# Editing a nanobody against a STAS domain protein

A tryptophan, the bulkiest of the amino acids, sits in a helical stretch of this target, with two alanines just after it and acidic residues on either side. The target is a STAS domain protein from Planctomycetota, possibly one domain of a longer chain, and the binder is a 121-residue nanobody. Nothing here is measured: the structures are predicted, and each edit's effect comes from comparing the modelled interfaces.

Target sequence: MVTTTTQGAVAVLAVDAPLNAESSDALRSAVEALPRIGRPQLVIDLSGVPLIDSAGCEALLDVRDSVCDIGGACCLAGVAPLCRDILWAAGLDEGFDVFQGTKEAVASYAR

Starting nanobody: DVQLQESGGGSVQAGGSLTLSCTASGLDFGLYIMGWYRQAPGKERELIATILPDGKPRYKDSVQGRFIITRDNTGDNTKSTVTLQMNRLKPEDTAVYYCNTRNQRTGVPTWGQGTRVTVSS

Folding the sequences together gives this model.
Amino acid sequence: MVTTTTQGAVAVLAVDAPLNAESSDALRSAVEALPRIGRPQLVIDLSGVPLIDSAGCEALLDVRDSVCDIGGACCLAGVAPLCRDILWAAGLDEGFDVFQGTKEAVASYAR
Amino acid sequence: DVQLQESGGGSVQAGGSLTLSCTASGLDFGLYIMGWYRQAPGKERELIATILPDGKPRYKDSVQGRFIITRDNTGDNTKSTVTLQMNRLKPEDTAVYYCNTRNQRTGVPTWGQGTRVTVSS
């Protein structure tokens, strides 16, 4: 489902299910549960996500907006080709930095 | 469960126009995203245009301004027709064109059989 880990100051939220209405609620809850110490640096790991529907797209935008509103940053990692095409079609590709994997995404927050 | 039929391919001189059609059937609800892909000889299949259920289109730069994707959502919700109007065709547009949609429950893509477009210089 949604698993939270931390790599340094960076929170990594891994989704291991289709990103739909149910898993989107879990993702939003995981973001809300993050410690409010400074400005959040967030990676959403989509490597376990075979499909993103319209609710999933809305959730990604909601999470980005909520994190950015408090001065943080949010990026995506591990987007499979099918999901990449979905994000492109829905216009989300221009709203996120996307990395091949979580290692690269976490590194992006260093300098 | 979803069946896709493409039509409208053929040969045309450079500068000409063609209209491709794709009929999706076997649906018990509207499709999420429908798209056109193409595969030129010796190249990988490339997404070139998509259309959302609300009719909002998006195009790759290589076809922007020349191709128009539209979606007919009128009538029976178990069928949907998507067209690709291709204008000012170039020899570089020569490819097999594929229609595609996604199963909204599983994410599994469904492909049509392809329709060949040949553009002569």

Residues are numbered sequentially along each chain, without an antibody numbering scheme. The tryptophan is the target's W88, and in the starting model the binder's L47, T50, R58 and K60 gather around it. The binder's Y37 hydrogen-bonds to the target's D85, while its I33 rests on A89 and its R102 on L82. Each variant is made from the best design so far, the incumbent, and compared with it.

1. The R58K variant's predicted affinity for the target decreases. In the incumbent, this CDR2 arginine packs on the target's W88, hydrogen-bonds to that residue's backbone and forms salt bridges with D93 and E94. With lysine, the model finds no convincing placement for the binder. The positive charge is still there, so the likely loss is arginine's longer reach and its flat guanidinium group, which can serve several partners at once.

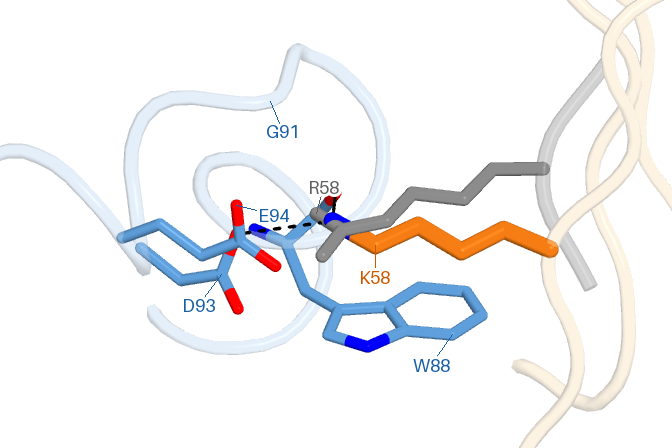
R58K near the target's W88, D93 and E94, with the old side chain in gray, the new one in orange and target residues in blue. These views use one predicted model apiece and draw its polar contacts as dashes; the text goes by what most predictions agree on, which may be fewer bonds.

2. Carrying R58S, the binder is predicted to bind worse than the incumbent, and its position on the target is again uncertain. Serine can make hydrogen bonds, but it is uncharged and probably much too short to span the target's W88 and the acidic pair beyond it.

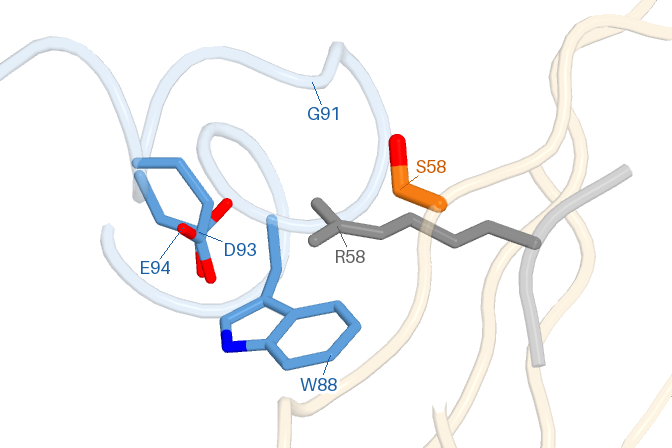
R58S beside the target's W88, G91, D93 and E94.

3. As a result of R102E, computed affinity decreases. The original CDR3 arginine lies against the target's L82, whereas the glutamate variant has no reliable docked structure. One plausible reason is that a negative charge is unwelcome on a greasy patch so close to the target's D85.

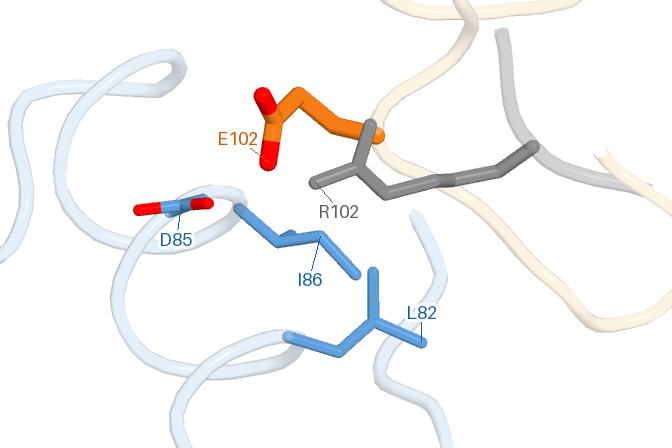
R102E, laid onto the earlier design's pose, with the target's L82, D85 and I86.

4. The Y59W variant's modelled affinity falls. The binder's Y59, in CDR2, only grazes the target's W88, yet replacing it leaves the binding mode unresolved. So faint a contact does not explain the result, though a larger ring might disturb the neighbouring R58 and K60, which both lean on W88.

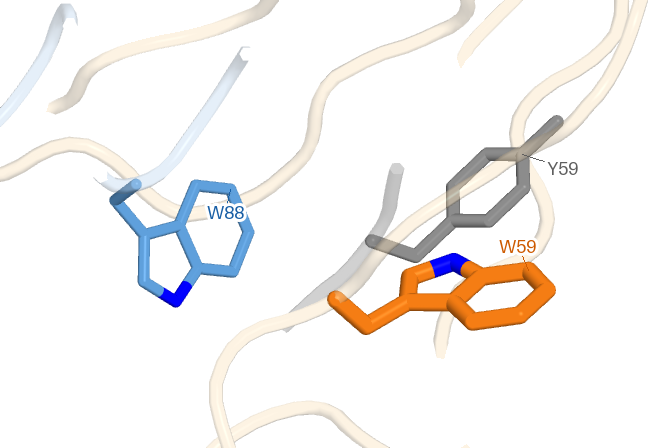
Y59W next to the target's W88.

5. With G107K, the binder is expected to bind less well than the incumbent. This CDR3 glycine just brushes the target's L51 and L82, and the lysine variant cannot be placed with confidence. A long, charged side chain may fit poorly beside two leucines, or the loop may need glycine's backbone freedom.

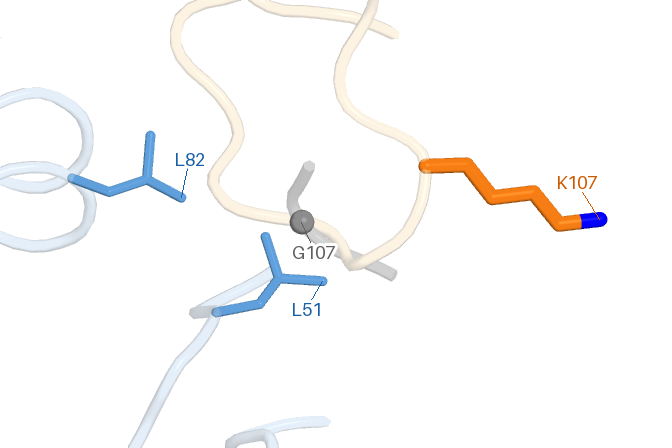
G107K, superimposed on the earlier design's pose, near the target's L51 and L82.

6. G107S lowers predicted affinity too. Serine is a far gentler substitution next to the target's L51 and L82, but the model still fails to settle on a complex. Lysine's size and charge therefore seem unlikely to be the whole story, and the loss of glycine itself may be what matters.

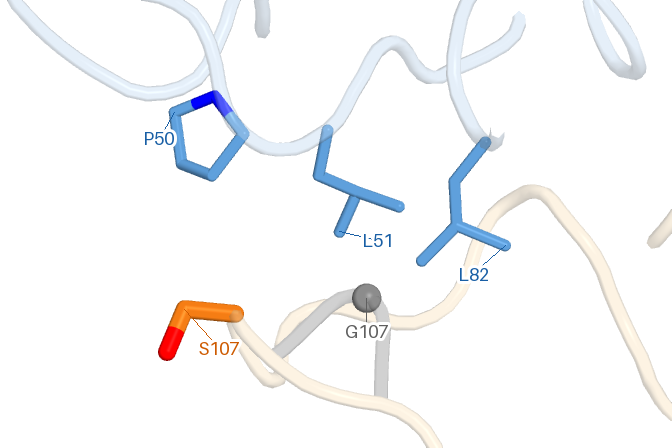
G107S with the target's P50, L51 and L82.

7. The I33Q variant's computed affinity decreases. In CDR1, the isoleucine packs against the target's A89, a simple meeting of two hydrocarbon side chains. Glutamine yields no dependable pose, perhaps because an alanine methyl group offers its polar amide nothing to bond with.

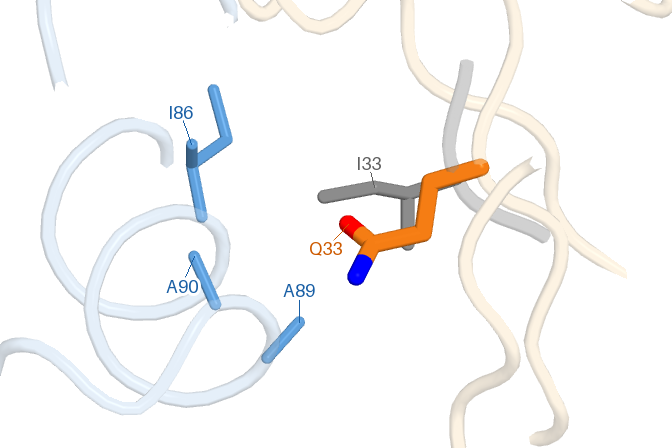
I33Q, laid onto the earlier design's pose, facing the target's I86, A89 and A90.

8. Carrying L52I, the binder is modelled as binding worse than the incumbent. The CDR2 leucine makes only glancing contact with the target's A89, and with its isomer the docking becomes uncertain. The contacts give no clear reason, although isoleucine branches closer to the backbone and may sit less comfortably here.

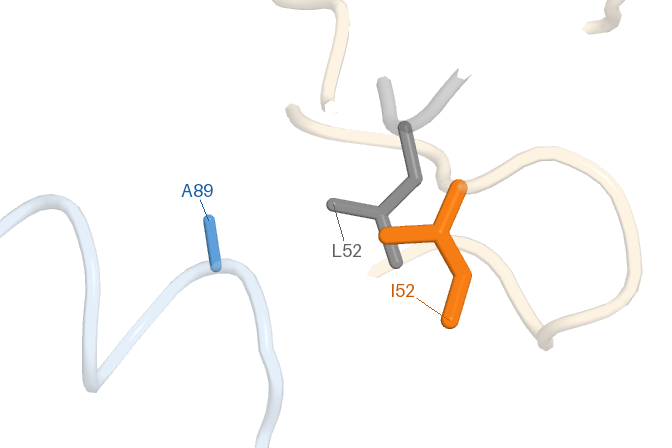
L52I beside the target's A89.

9. As a result of I33P, predicted affinity drops. No trustworthy complex emerges to show what replaces the isoleucine's packing on the target's A89. Proline is nonpolar, but it is shorter, restricts the backbone and removes a backbone hydrogen-bond donor. Taken with the glutamine result, this suggests that the position needs isoleucine's shape as well as its hydrophobicity.

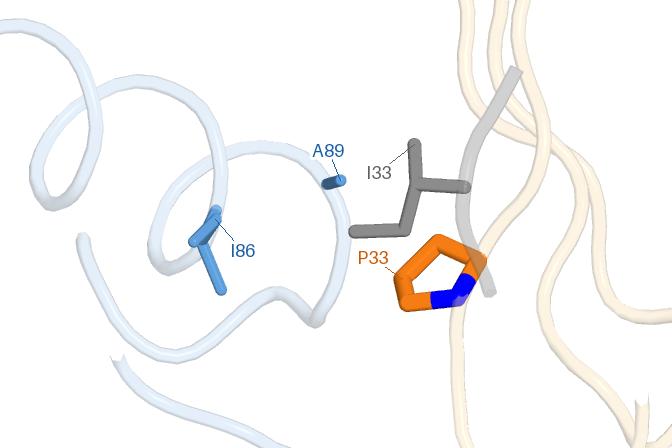
I33P near the target's I86 and A89.

10. The L52K variant's predicted affinity increases. Where leucine hardly reached the target's A89, lysine packs against the next residue, A90. No salt bridge appears, so the benefit may come from the long, unbranched carbon chain reaching a surface that leucine and isoleucine are less able to cover. L52K is carried forward in the new incumbent.

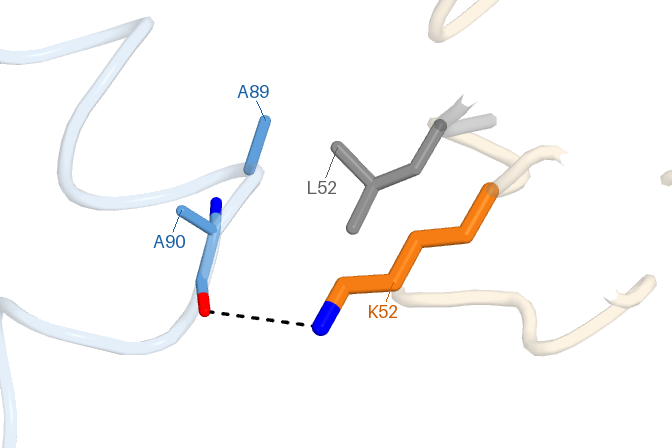
L52K alongside the target's A89 and A90.

11. With Q104R added, the binder is predicted to bind far worse than the incumbent. The binder's Q104, in CDR3, shares a backbone-to-backbone hydrogen bond with the target's S54, and the arginine variant has no well-defined pose. Arginine has the same backbone atoms, so that bond alone cannot explain the loss. Its extra length or charge may keep the loop from lying in place.

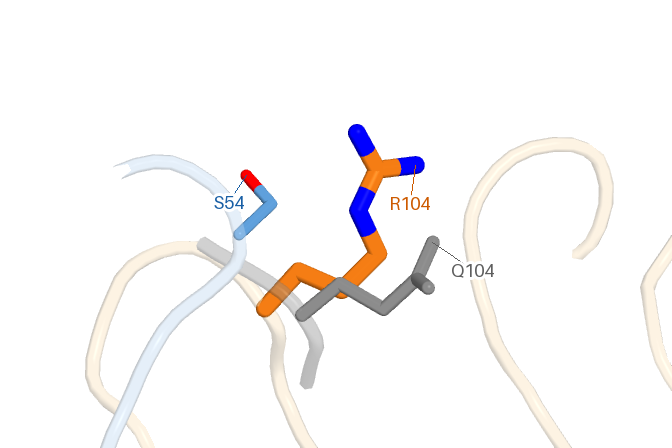
Q104R, superimposed on the earlier design's pose, at the target's S54.

12. R105P causes a large fall in computed affinity. This CDR3 arginine makes only marginal contact with the target's D53, but with proline the model can no longer place the binder reliably. The likelier culprit is proline's rigid backbone, directly beside the binder's Q104 and its hydrogen bond to the target.

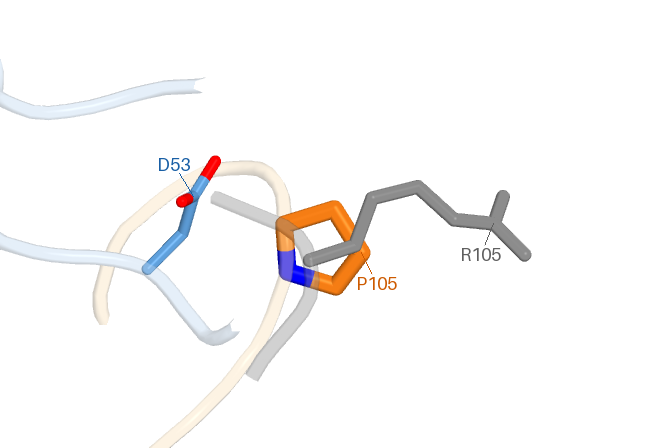
R105P, laid onto the earlier design's pose, near the target's D53.

13. The R102Y/R105Q variant's modelled affinity increases. In the current incumbent, the binder's R102 packs on the target's I86. Tyrosine keeps that packing and adds a hydrogen bond to the backbone of the target's I52, a job well suited to a nonpolar ring tipped with a hydroxyl. Q105 grazes the target's D53 much as arginine did, and the binder's Q104 gains another hydrogen bond to S54. The tyrosine is a tempting explanation, but neither edit is tested alone, so the credit belongs to the pair. Both join L52K in the incumbent.

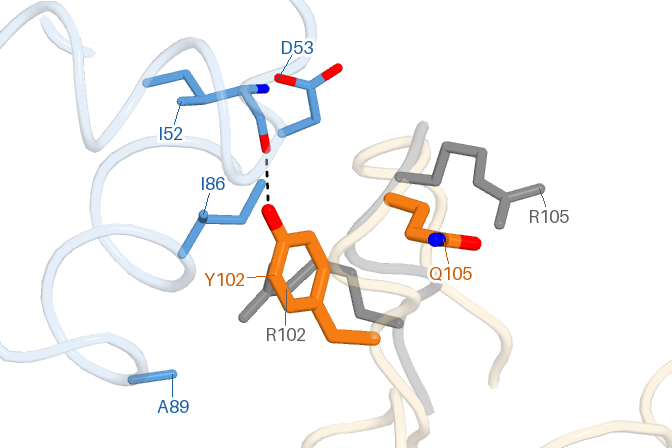
R102Y/R105Q with the target's I52, D53, I86 and A89.

14. Carrying R58S/G107N, the binder is expected to bind far worse than the incumbent, and its pose is left in doubt. Serine removes the side chain that ties together the target's W88, D93 and E94. Asparagine replaces a glycine that now lightly touches the target's L51, I52, D53 and I86. Changes at each position have already fared poorly, and this variant cannot tell us how the loss divides between them.

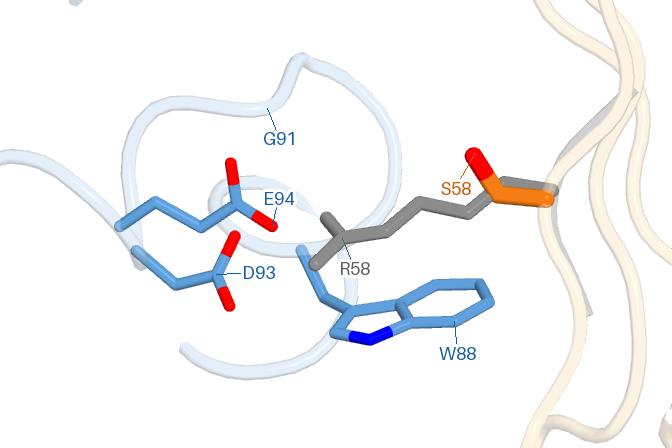
The R58S edit, superimposed on the earlier design's pose, with the target's W88, G91, D93 and E94.

15. As a result of G107H, predicted affinity decreases sharply. This time there is a pose to inspect: histidine turns glycine's faint contacts into packing on the target's L51, D53 and I86, and the binder's R58 gains packing on E94. More contact evidently need not mean a better design, and these contacts do not account for the loss. As with the other replacements for G107, a side chain may strain or crowd the loop.

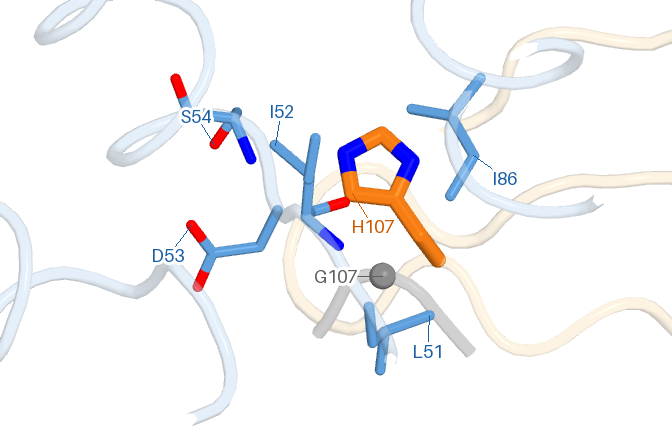
G107H among the target's L51, I52, D53, S54 and I86.

16. The R58L variant's computed affinity declines. Leucine still packs on the target's W88 and also reaches A89, but the hydrogen bond to W88's backbone and the salt bridges to D93 and E94 are gone. Hydrophobic contact seems to do only part of this job. Together with lysine and serine, the result points to a need for arginine's combination of packing, charge and hydrogen-bond geometry.

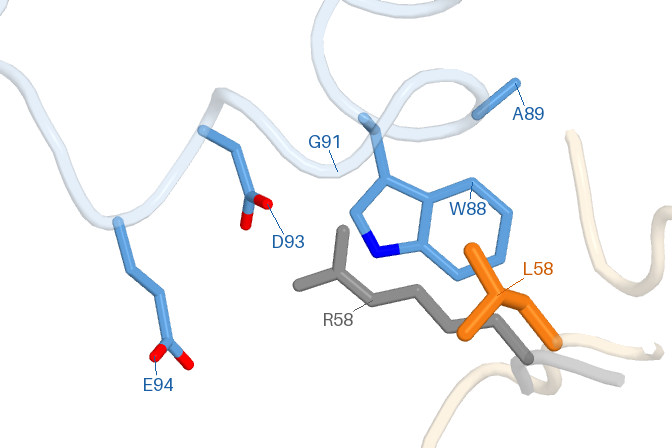
R58L against the target's W88, A89, G91, D93 and E94.

17. With P109N, the binder is predicted to bind far better than the incumbent. Both proline and asparagine pack on the target's L82 from this CDR3 position, so the contacts leave the large gain unexplained. Removing proline's backbone constraint may let the loop settle more comfortably, but that is conjecture. The edit is kept.

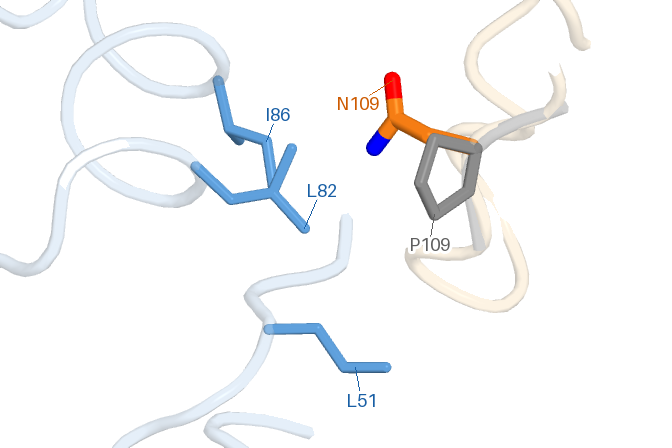
P109N near the target's L51, L82 and I86.

The best design overall is L52K/R102Y/R105Q/P109N. It is predicted to bind far better than the starting nanobody, and its interface is modelled with confidence.

Final nanobody: DVQLQESGGGSVQAGGSLTLSCTASGLDFGLYIMGWYRQAPGKERELIATIKPDGKPRYKDSVQGRFIITRDNTGDNTKSTVTLQMNRLKPEDTAVYYCNTYNQQTGVNTWGQGTRVTVSS

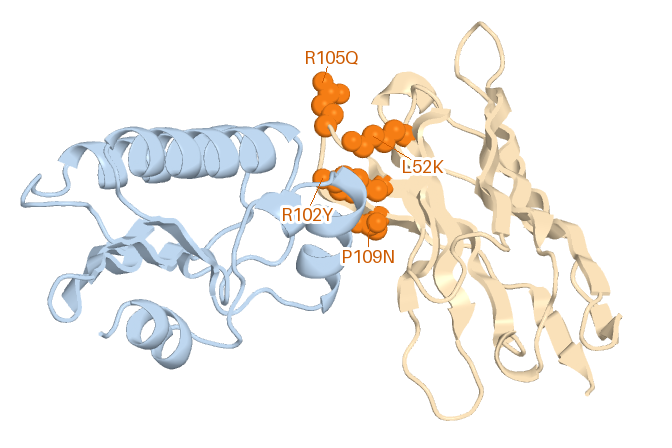
The whole final complex, with the target in pale blue, the binder in pale orange and the side chains that differ from the start as orange spheres.

So what does this target want? Around its W88, the predictions favor arginine at binder position 58, where one side chain packs on the tryptophan, bonds to its backbone and pairs with D93 and E94. The binder's L47, T50 and K60 complete the packing on W88, and its Y37 hydrogen-bonds to D85, though none of these four is varied here. Over the target's A89 and A90, the models prefer a hydrophobic isoleucine at binder position 33 and a long, unbranched lysine at 52.

In CDR3, they favor tyrosine at 102, packing on the target's I86 and bonding to the backbone of its I52, in company with glutamine at 105. They also favor keeping Q104 against the target's S54 and glycine at 107. Asparagine is preferred to proline at 109, where it shares the target's L82 with the framework residue W111.

On the binder, the predictions argue against lysine, serine or leucine at 58, glutamine or proline at 33, isoleucine at 52 and tryptophan at 59. Within CDR3, they discourage an acid at 102, arginine at 104, proline at 105 and every side chain tried at 107, even one that adds contacts.